A proline in a loop of the target, a bacterial DUF1573 domain-containing protein, lay against aromatic side chains of the starting nanobody. Beside it, the site continued onto strands bearing nonpolar residues, serines and lysines. All structures and binding outcomes here were computed, with no affinity measurements to support them.

Target sequence: MMHFKSTPFTGGIKLVVLIAITLVSNSSFAQNEASNENIGSFTFEEEIIDYGTIQQNDNGLRTFKFTNSGYAPIVISKIKTTCGCTVPYYAKKPILPGESSMINIKYATSRVGRFSKAITVISNADISQKRLQIKGNVISNKTVSLNQ

Starting nanobody (VHH): QVQLVETGGGLVQPGGSLRLSCTASGFTVSKYFMNWVRQAPGKGLEWLSGITPDDGDTYYADSVKGRFTISRDNAKNTLYLQMNSLQPDDTAVYFCAKIPVPDEDEDEELSRPIWGQGTQVTVSS

Computed backbone of the complex, before any changes:
């Protein structure tokens, strides 16, 4: 039984007040369960973006679009990338329940060859370290531009 | 020891107003995303409002926008929720919460959610 030492109520200490306080005190169990329900959740349109085969120095900018499908705001604290990636944009303010936002990733397409890079979105969401991926293959301009 | 204590609940008639207070100990409210959340009888938690660290931008759920106002007094380390135009559907236990954002460099205790014990608001004629 949750204790209600200083019950702020009008109308005295009746059974009705005890029942109401007891129901509110049982909220301690709901509070523990509801911490899972009162949490943001990422729903990305795509979690893997494949650039396909692109030419050296092609536009490396790609966008991960998502909606907060949870019941509490998401705050993104940082986005970790590996060498060759930058993050030109992500929302610094809370993304409210039902709201959509985006994360822009720019790969250094001056780097020839196949690539596969992980992006980790760190937030207060249910999956606090959300993994995204970019991949592709950059071919040399010299290879493409050589003779007929 | 980190603690949040809510006060200011009570019985109010429909259309009435209440101001809830939430006093923090063990951390500075202006450094964290602080929130109000409620739980109506037999329902899950409903996020209502939040205020961002430092700049103090405010955010509201659609269900309370225009009726509720979140604010804070940094000198008193206290969060407030001014609730106007209350209706029976607003009957609930109201909690203030620090909803942490994971950060590798932050103290473990401050990286966890912190909730108050709640204050009852009853809207009834």
């Amino acid at each position: 039984m949750m204790h209600f030492k200083s019950t702020p109520f009008t109308g005295g200490i009746k059974l009705v007040v005890l029942i109401a306080i007891t129901l509110v005190s049982n909220s301690s169990f709901a509070q523990n369960e509801a911490s899972n329900e009162n949490i943001g959740s990422f729903t990305f349109e795509e979690e893997i973006i494949d650039y396909g085969t692109i030419q050296q120095n092609d536009n490396g900018l790609r966008t991960f679009k998502f909606t907060n499908s949870g019941y509490a705001p998401i705050v993104i604290s940082k986005i970790k990338t590996t060498c060759g990636c930058t993050v030109p944009y992500y929302a610094k303010k809370p993304i409210l329940p039902g709201e959509s936002s985006m994360i822009n990733i720019k790969y250094a397409t001056s780097r020839v060859g196949r690539f596969s890079k992980a992006i980790t979105v760190i937030s207060n969401a249910d999956i606090s370290q959300k993994r995204l991926q970019i991949k592709g293959n950059v071919i040399s301009n010299k290879t493409v531009s050589l003779n007929q | 020891q980190v603690q949040l204590v809510e006060t200011g609940g009570g019985l109010v008639q429909p259309g009435g107003s209440l101001r809830l207070s939430c006093t923090a100990s063990g951390f500075t409210v202006s450094k964290y995303f602080m929130n109000w959340v409620r739980q109506a009888p037999g329902k899950g938690l409903e996020w209502l409002s939040g205020i961002t660290p430092d700049d103090g931008d405010t955010y509201y759920a659609d269900s309370v926008k225009g009726r509720f106002t979140i604010s804070r007094d940094n000198a008193k380390n206290t969060l407030y929720l001014q609730m106007n135009s209350l209706q029976p559907d607003d009957t609930a236990v109201y909690f203030c919460a620090k909803i942490p954002v994971p950060d590798e460099d932050e103290d473990e205790e401050l990286s966890r959610p912190i909730w108050g014990q709640g204050t009852q608001v009853t809207v009834s004629s």

Residues are numbered sequentially along each chain, without an antibody numbering scheme. Each design was made from the parent, meaning the best design up to that point.

## Design 1: position 101

The first mutation was V to M at position 101 in CDR3, where valine rested against the target's V75, S77 and S123. The design underperformed the parent by a wide margin in silico. Methionine kept only the V75 contact, the binder shifted, and its P102 lost a backbone hydrogen bond to target S77. The longer side chain probably did not fit the space.

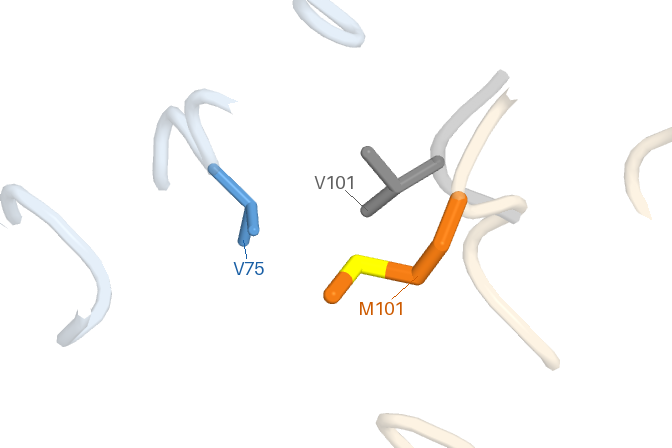
V to M at position 101 near target V75, with the old binder laid onto the new pose, the old side chain gray, the new one orange and target residues blue. Each close-up shows one of several predicted models, with close polar atoms joined by dashes; the text goes by what most predictions agree on, which may be fewer bonds.

## Design 2: position 103

D to F at position 103 replaced a CDR3 aspartate that formed a salt bridge with target K78. In silico, this design underperformed. The pose moved and phenylalanine found no lasting contact, suggesting that a useful charge pair had been given up for nothing.

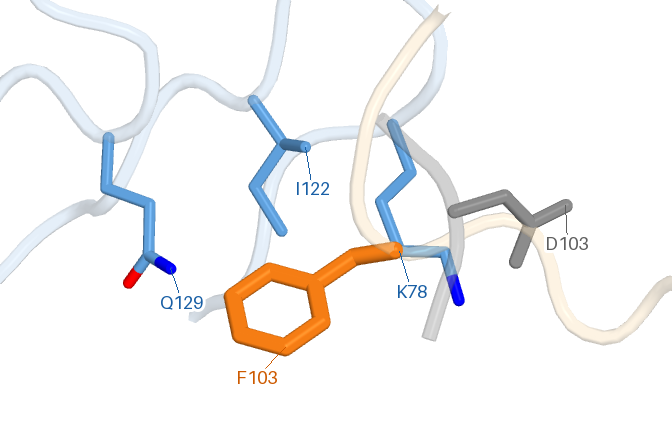
D to F at position 103, with target K78, I122 and Q129.

## Design 3: position 99

The binder's I99, also in CDR3, leaned on target N124. With I to F at position 99, the design outperformed the starting nanobody in silico and became the parent. In an adjusted pose, the ring grazed target N38, A72, P73 and N124. Its breadth may have helped it span these loop residues, although every contact was light.

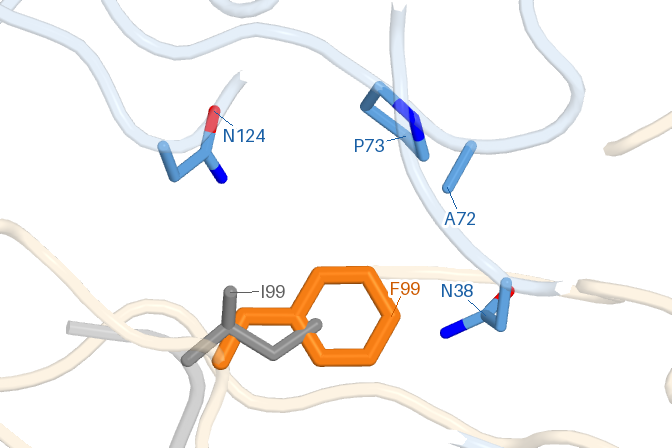
I to F at position 99, with target N38, A72, P73 and N124.

## Design 4: position 104

E to P at position 104 exchanged a CDR3 glutamate that paired with target K80. The result outperformed the parent in silico, and P104 was carried forward with F99. As the pose shifted, proline settled against target I122 and the binder's D105 gained a salt bridge to target K78. Nonpolar packing, a new charge pair and perhaps a stiffer loop apparently outweighed the lost bridge.

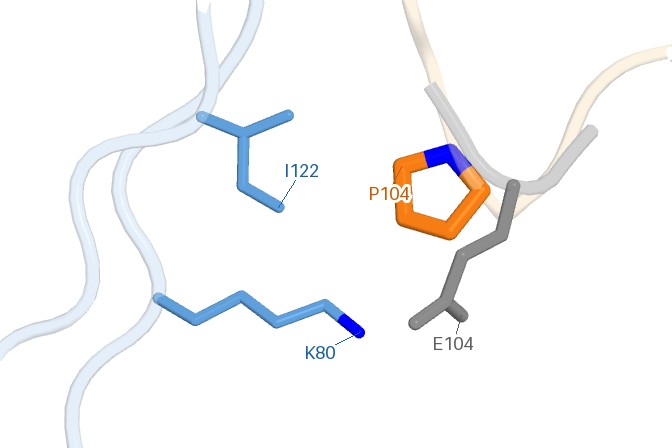
E to P at position 104, with target K80 and I122.

## Design 5: positions 101 and 103

This design combined V to S at position 101 with D to Y at position 103. Valine had touched target V75 and S77, while aspartate both packed and paired with target K78. The combination badly underperformed in silico and yielded no reliable pose. Losing a nonpolar contact and a charge together was a plausible cause, but their shares could not be separated.

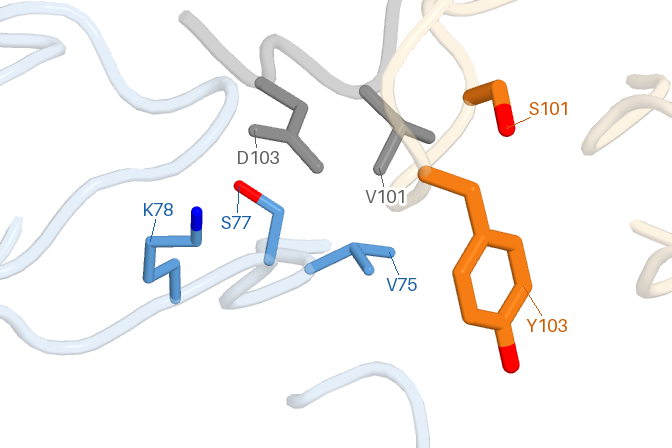
V to S at position 101 and D to Y at position 103, laid onto the parent's pose near target V75, S77 and K78.

## Design 6: position 99

F to I at position 99 restored the original residue in place of the ring that brushed target N38, A72, P73 and N124. The reversal underperformed in silico. Isoleucine only grazed N124, and the shifted binder lost both P100's backbone hydrogen bond to N124 and P104's contact with target I122. The ring therefore seemed to help position the rest of CDR3.

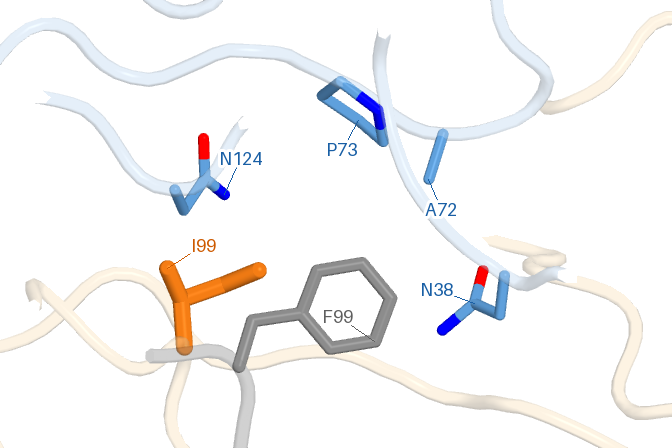
F to I at position 99, with target N38, A72, P73 and N124.

## Design 7: positions 55 and 104

D to G at position 55 changed a CDR2 residue with no stable target contact, and P to E at position 104 removed the proline lying on target I122. Together they underperformed severely in silico, and the binder could not be placed with confidence. Design 3 had held a pose with E104, so the glycine may have contributed, perhaps by loosening CDR2.

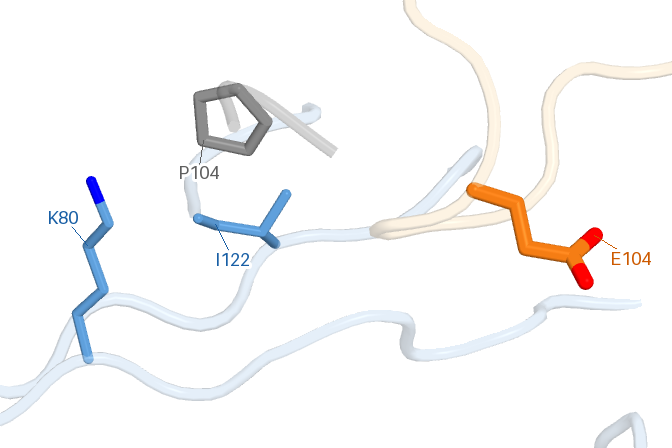
P to E at position 104, laid onto the parent's pose near target K80 and I122.

## Design 8: positions 57 and 102

D to W at position 57 in CDR2 accompanied P to I at position 102. The aspartate had no consistent partner, whereas the proline lay against target S123 and N124 and hydrogen-bonded through its backbone to S77. This design greatly underperformed in silico, leaving no dependable pose. Either a reshaped CDR3 backbone or the bulk of tryptophan could have been responsible.

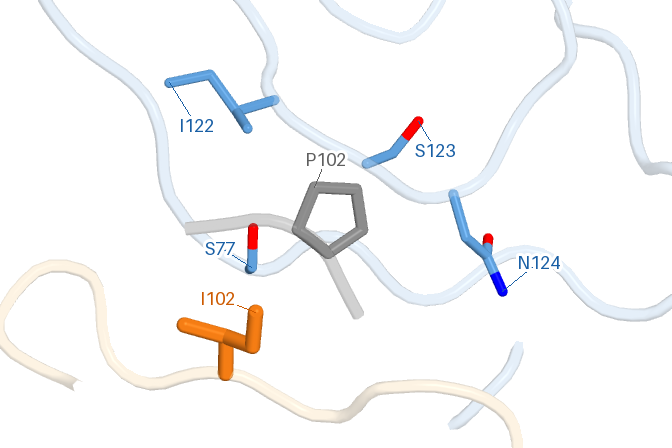
P to I at position 102, laid onto the parent's pose near target S77, I122, S123 and N124.

## Design 9: positions 29 and 99

Next came V to F at position 29 in CDR1 and F to L at position 99. V29 made no sustained target contact, and F99 lightly met target N38, A72, P73 and N124. In silico the pair underperformed heavily. With no trustworthy pose, the contacts could not show which mutation mattered.

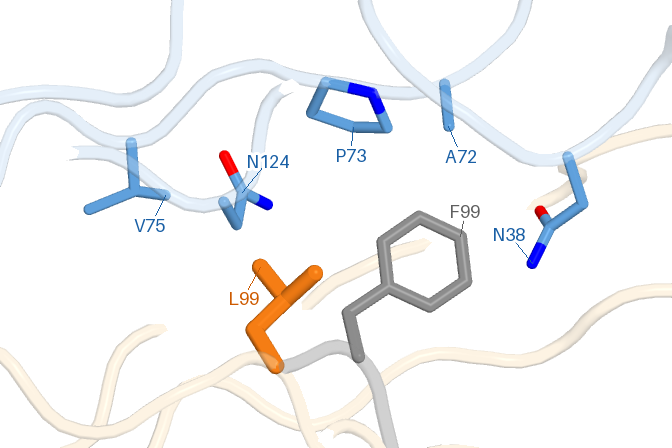
F to L at position 99, with target N38, A72, P73, V75 and N124.

## Design 10: positions 30 and 109

S to R at position 30 in CDR1 was paired with E to L at position 109 in CDR3. Neither original residue touched the target consistently. The design outperformed the parent in silico, and both mutations were kept. The new side chains also lacked stable target contacts, so the interface did not explain the gain, and neither could be credited alone.

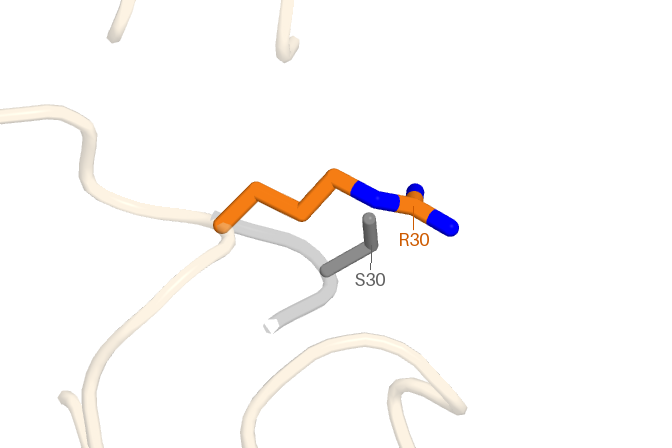
S to R at position 30, with no target residue close enough to be drawn.

## Design 11: positions 33 and 101

F to N at position 33 replaced a CDR1 ring that covered target P73, V75 and P94, while V to I at position 101 enlarged another side chain touching V75. The design underperformed by a large margin in silico, and its pose was uncertain. A small polar asparagine probably suited this nonpolar patch poorly, though crowding by isoleucine was also possible.

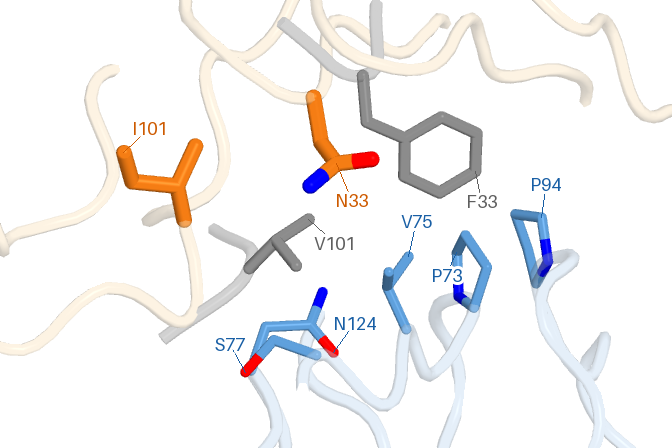
F to N at position 33 and V to I at position 101, with target P73, V75, S77, P94 and N124.

## Design 12: positions 52 and 105

The mutations were T to V at position 52, where CDR2 met target P94, and D to E at position 105, which paired with target K78. The design performed about level with the parent in silico, and neither mutation was kept. Valine preserved the P94 contact, as its similar shape would suggest. Glutamate reached both K78 and K80 of the target, but the added salt bridge brought no evident benefit.

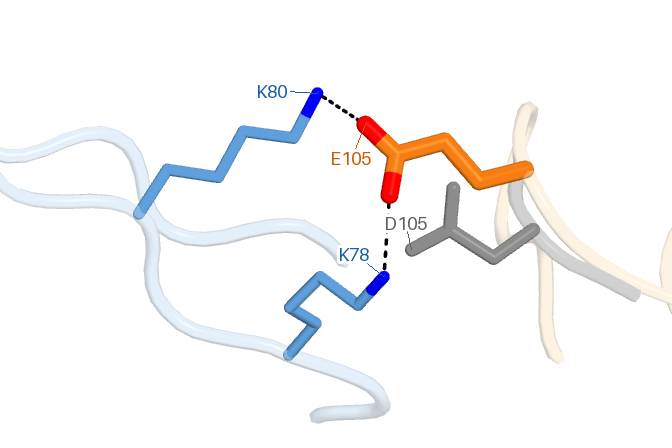
D to E at position 105, with target K78 and K80.

## Design 13: position 100

P to G at position 100 altered a CDR3 residue whose backbone hydrogen-bonded to target N124. The glycine design underperformed in silico. G100 only skimmed N124, the binder's P102 lost its hold on target S77 and S123, and P104 left target I122. New contacts, from binder V101, D103 and D105 to target S123, I122 and K80 respectively, did not compensate. Proline's rigidity had probably kept the backbone aligned for hydrogen bonding.

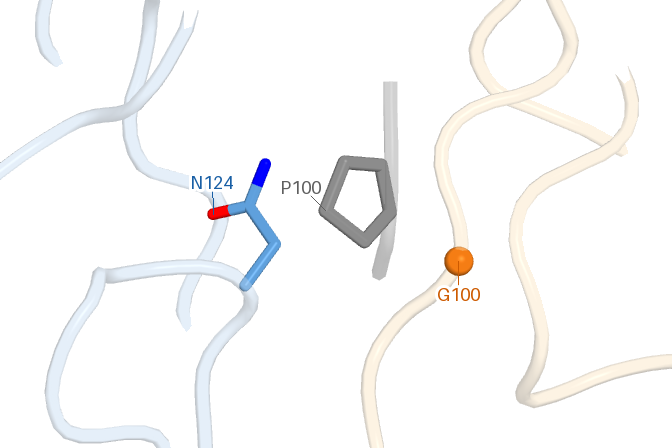
P to G at position 100, with target N124.

## Design 14: positions 101 and 102

V to T at position 101 and P to T at position 102 changed the valine on target V75 and the proline engaging target S77, S123 and N124. In silico, the result underperformed sharply. T101 still met V75, but T102 scarcely reached S77. The binder also lost P100's hydrogen bond to N124 and D105's salt bridge to target K78. This pattern suggested a disturbed loop, without isolating either mutation.

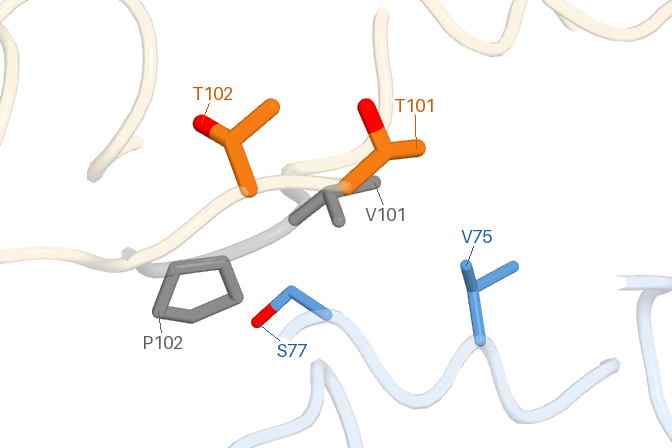
V to T at position 101 and P to T at position 102 near target V75 and S77, with the old binder laid onto the new pose.

## Design 15: position 99

F to L at position 99 was now made alone, replacing a ring in light contact with target N38, A72 and P73. It underperformed the parent in silico. Leucine brushed N38 and P73 but missed A72, so like isoleucine it seemed to lack the ring's reach. The loss was milder than in design 9, hinting that F29 had added harm there, although the parents differed.

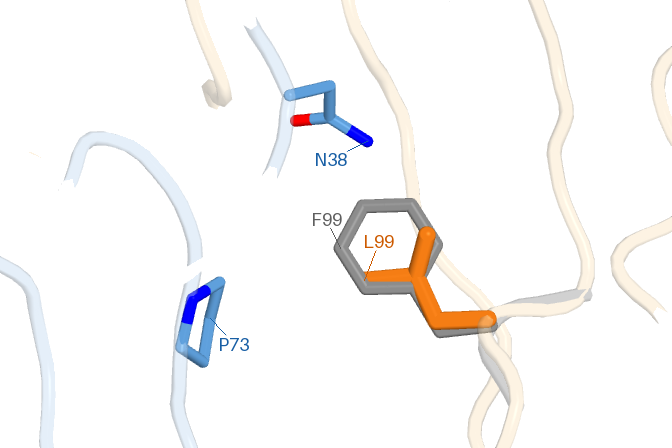
F to L at position 99 near target N38 and P73, with the old binder laid onto the new pose.

## What the target favored

Design 10 was the best overall and far outperformed the starting nanobody in silico. It carried S to R at position 30, I to F at position 99, E to P at position 104 and E to L at position 109, and its interface was predicted with confidence.

Final nanobody: QVQLVETGGGLVQPGGSLRLSCTASGFTVRKYFMNWVRQAPGKGLEWLSGITPDDGDTYYADSVKGRFTISRDNAKNTLYLQMNSLQPDDTAVYFCAKFPVPDPDEDELLSRPIWGQGTQVTVSS

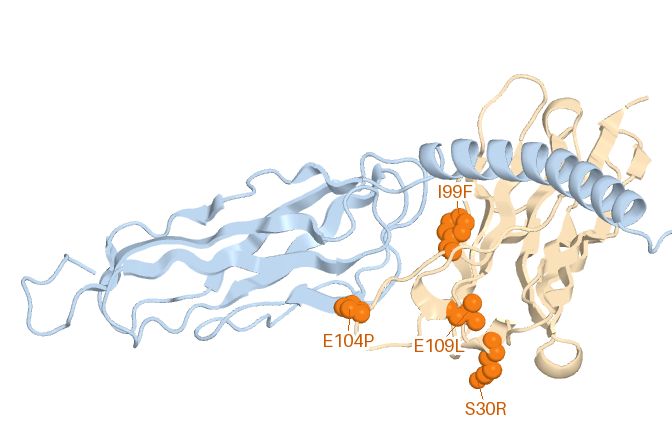
The final complex, with the target pale blue, the binder pale orange and side chains that differ from the start as orange spheres.

The predictions favored aromatic cover for the target's proline-rich surface, with binder F33 on P73, V75 and P94, W47 on P73, L96 and P97, and Y59 on P94 and L96. Binder V37 and L45 met target N38, and D57 paired with target K93. None of these positions was tested alone.

In CDR3, the predictions favored an aromatic ring at 99, a compact valine at 101 against target V75, and prolines at 100 and 102, whose backbones bonded to target N124 and S77. They also favored proline at 104 against target I122, flanked by acidic residues at 103 and 105 paired with target K78. Conservative changes at 52 and 105 were tolerated together. The changes to avoid, on this computed evidence, were a smaller aliphatic residue at 99, glycine at 100, a long side chain at 101 and an aromatic in place of the charge at 103.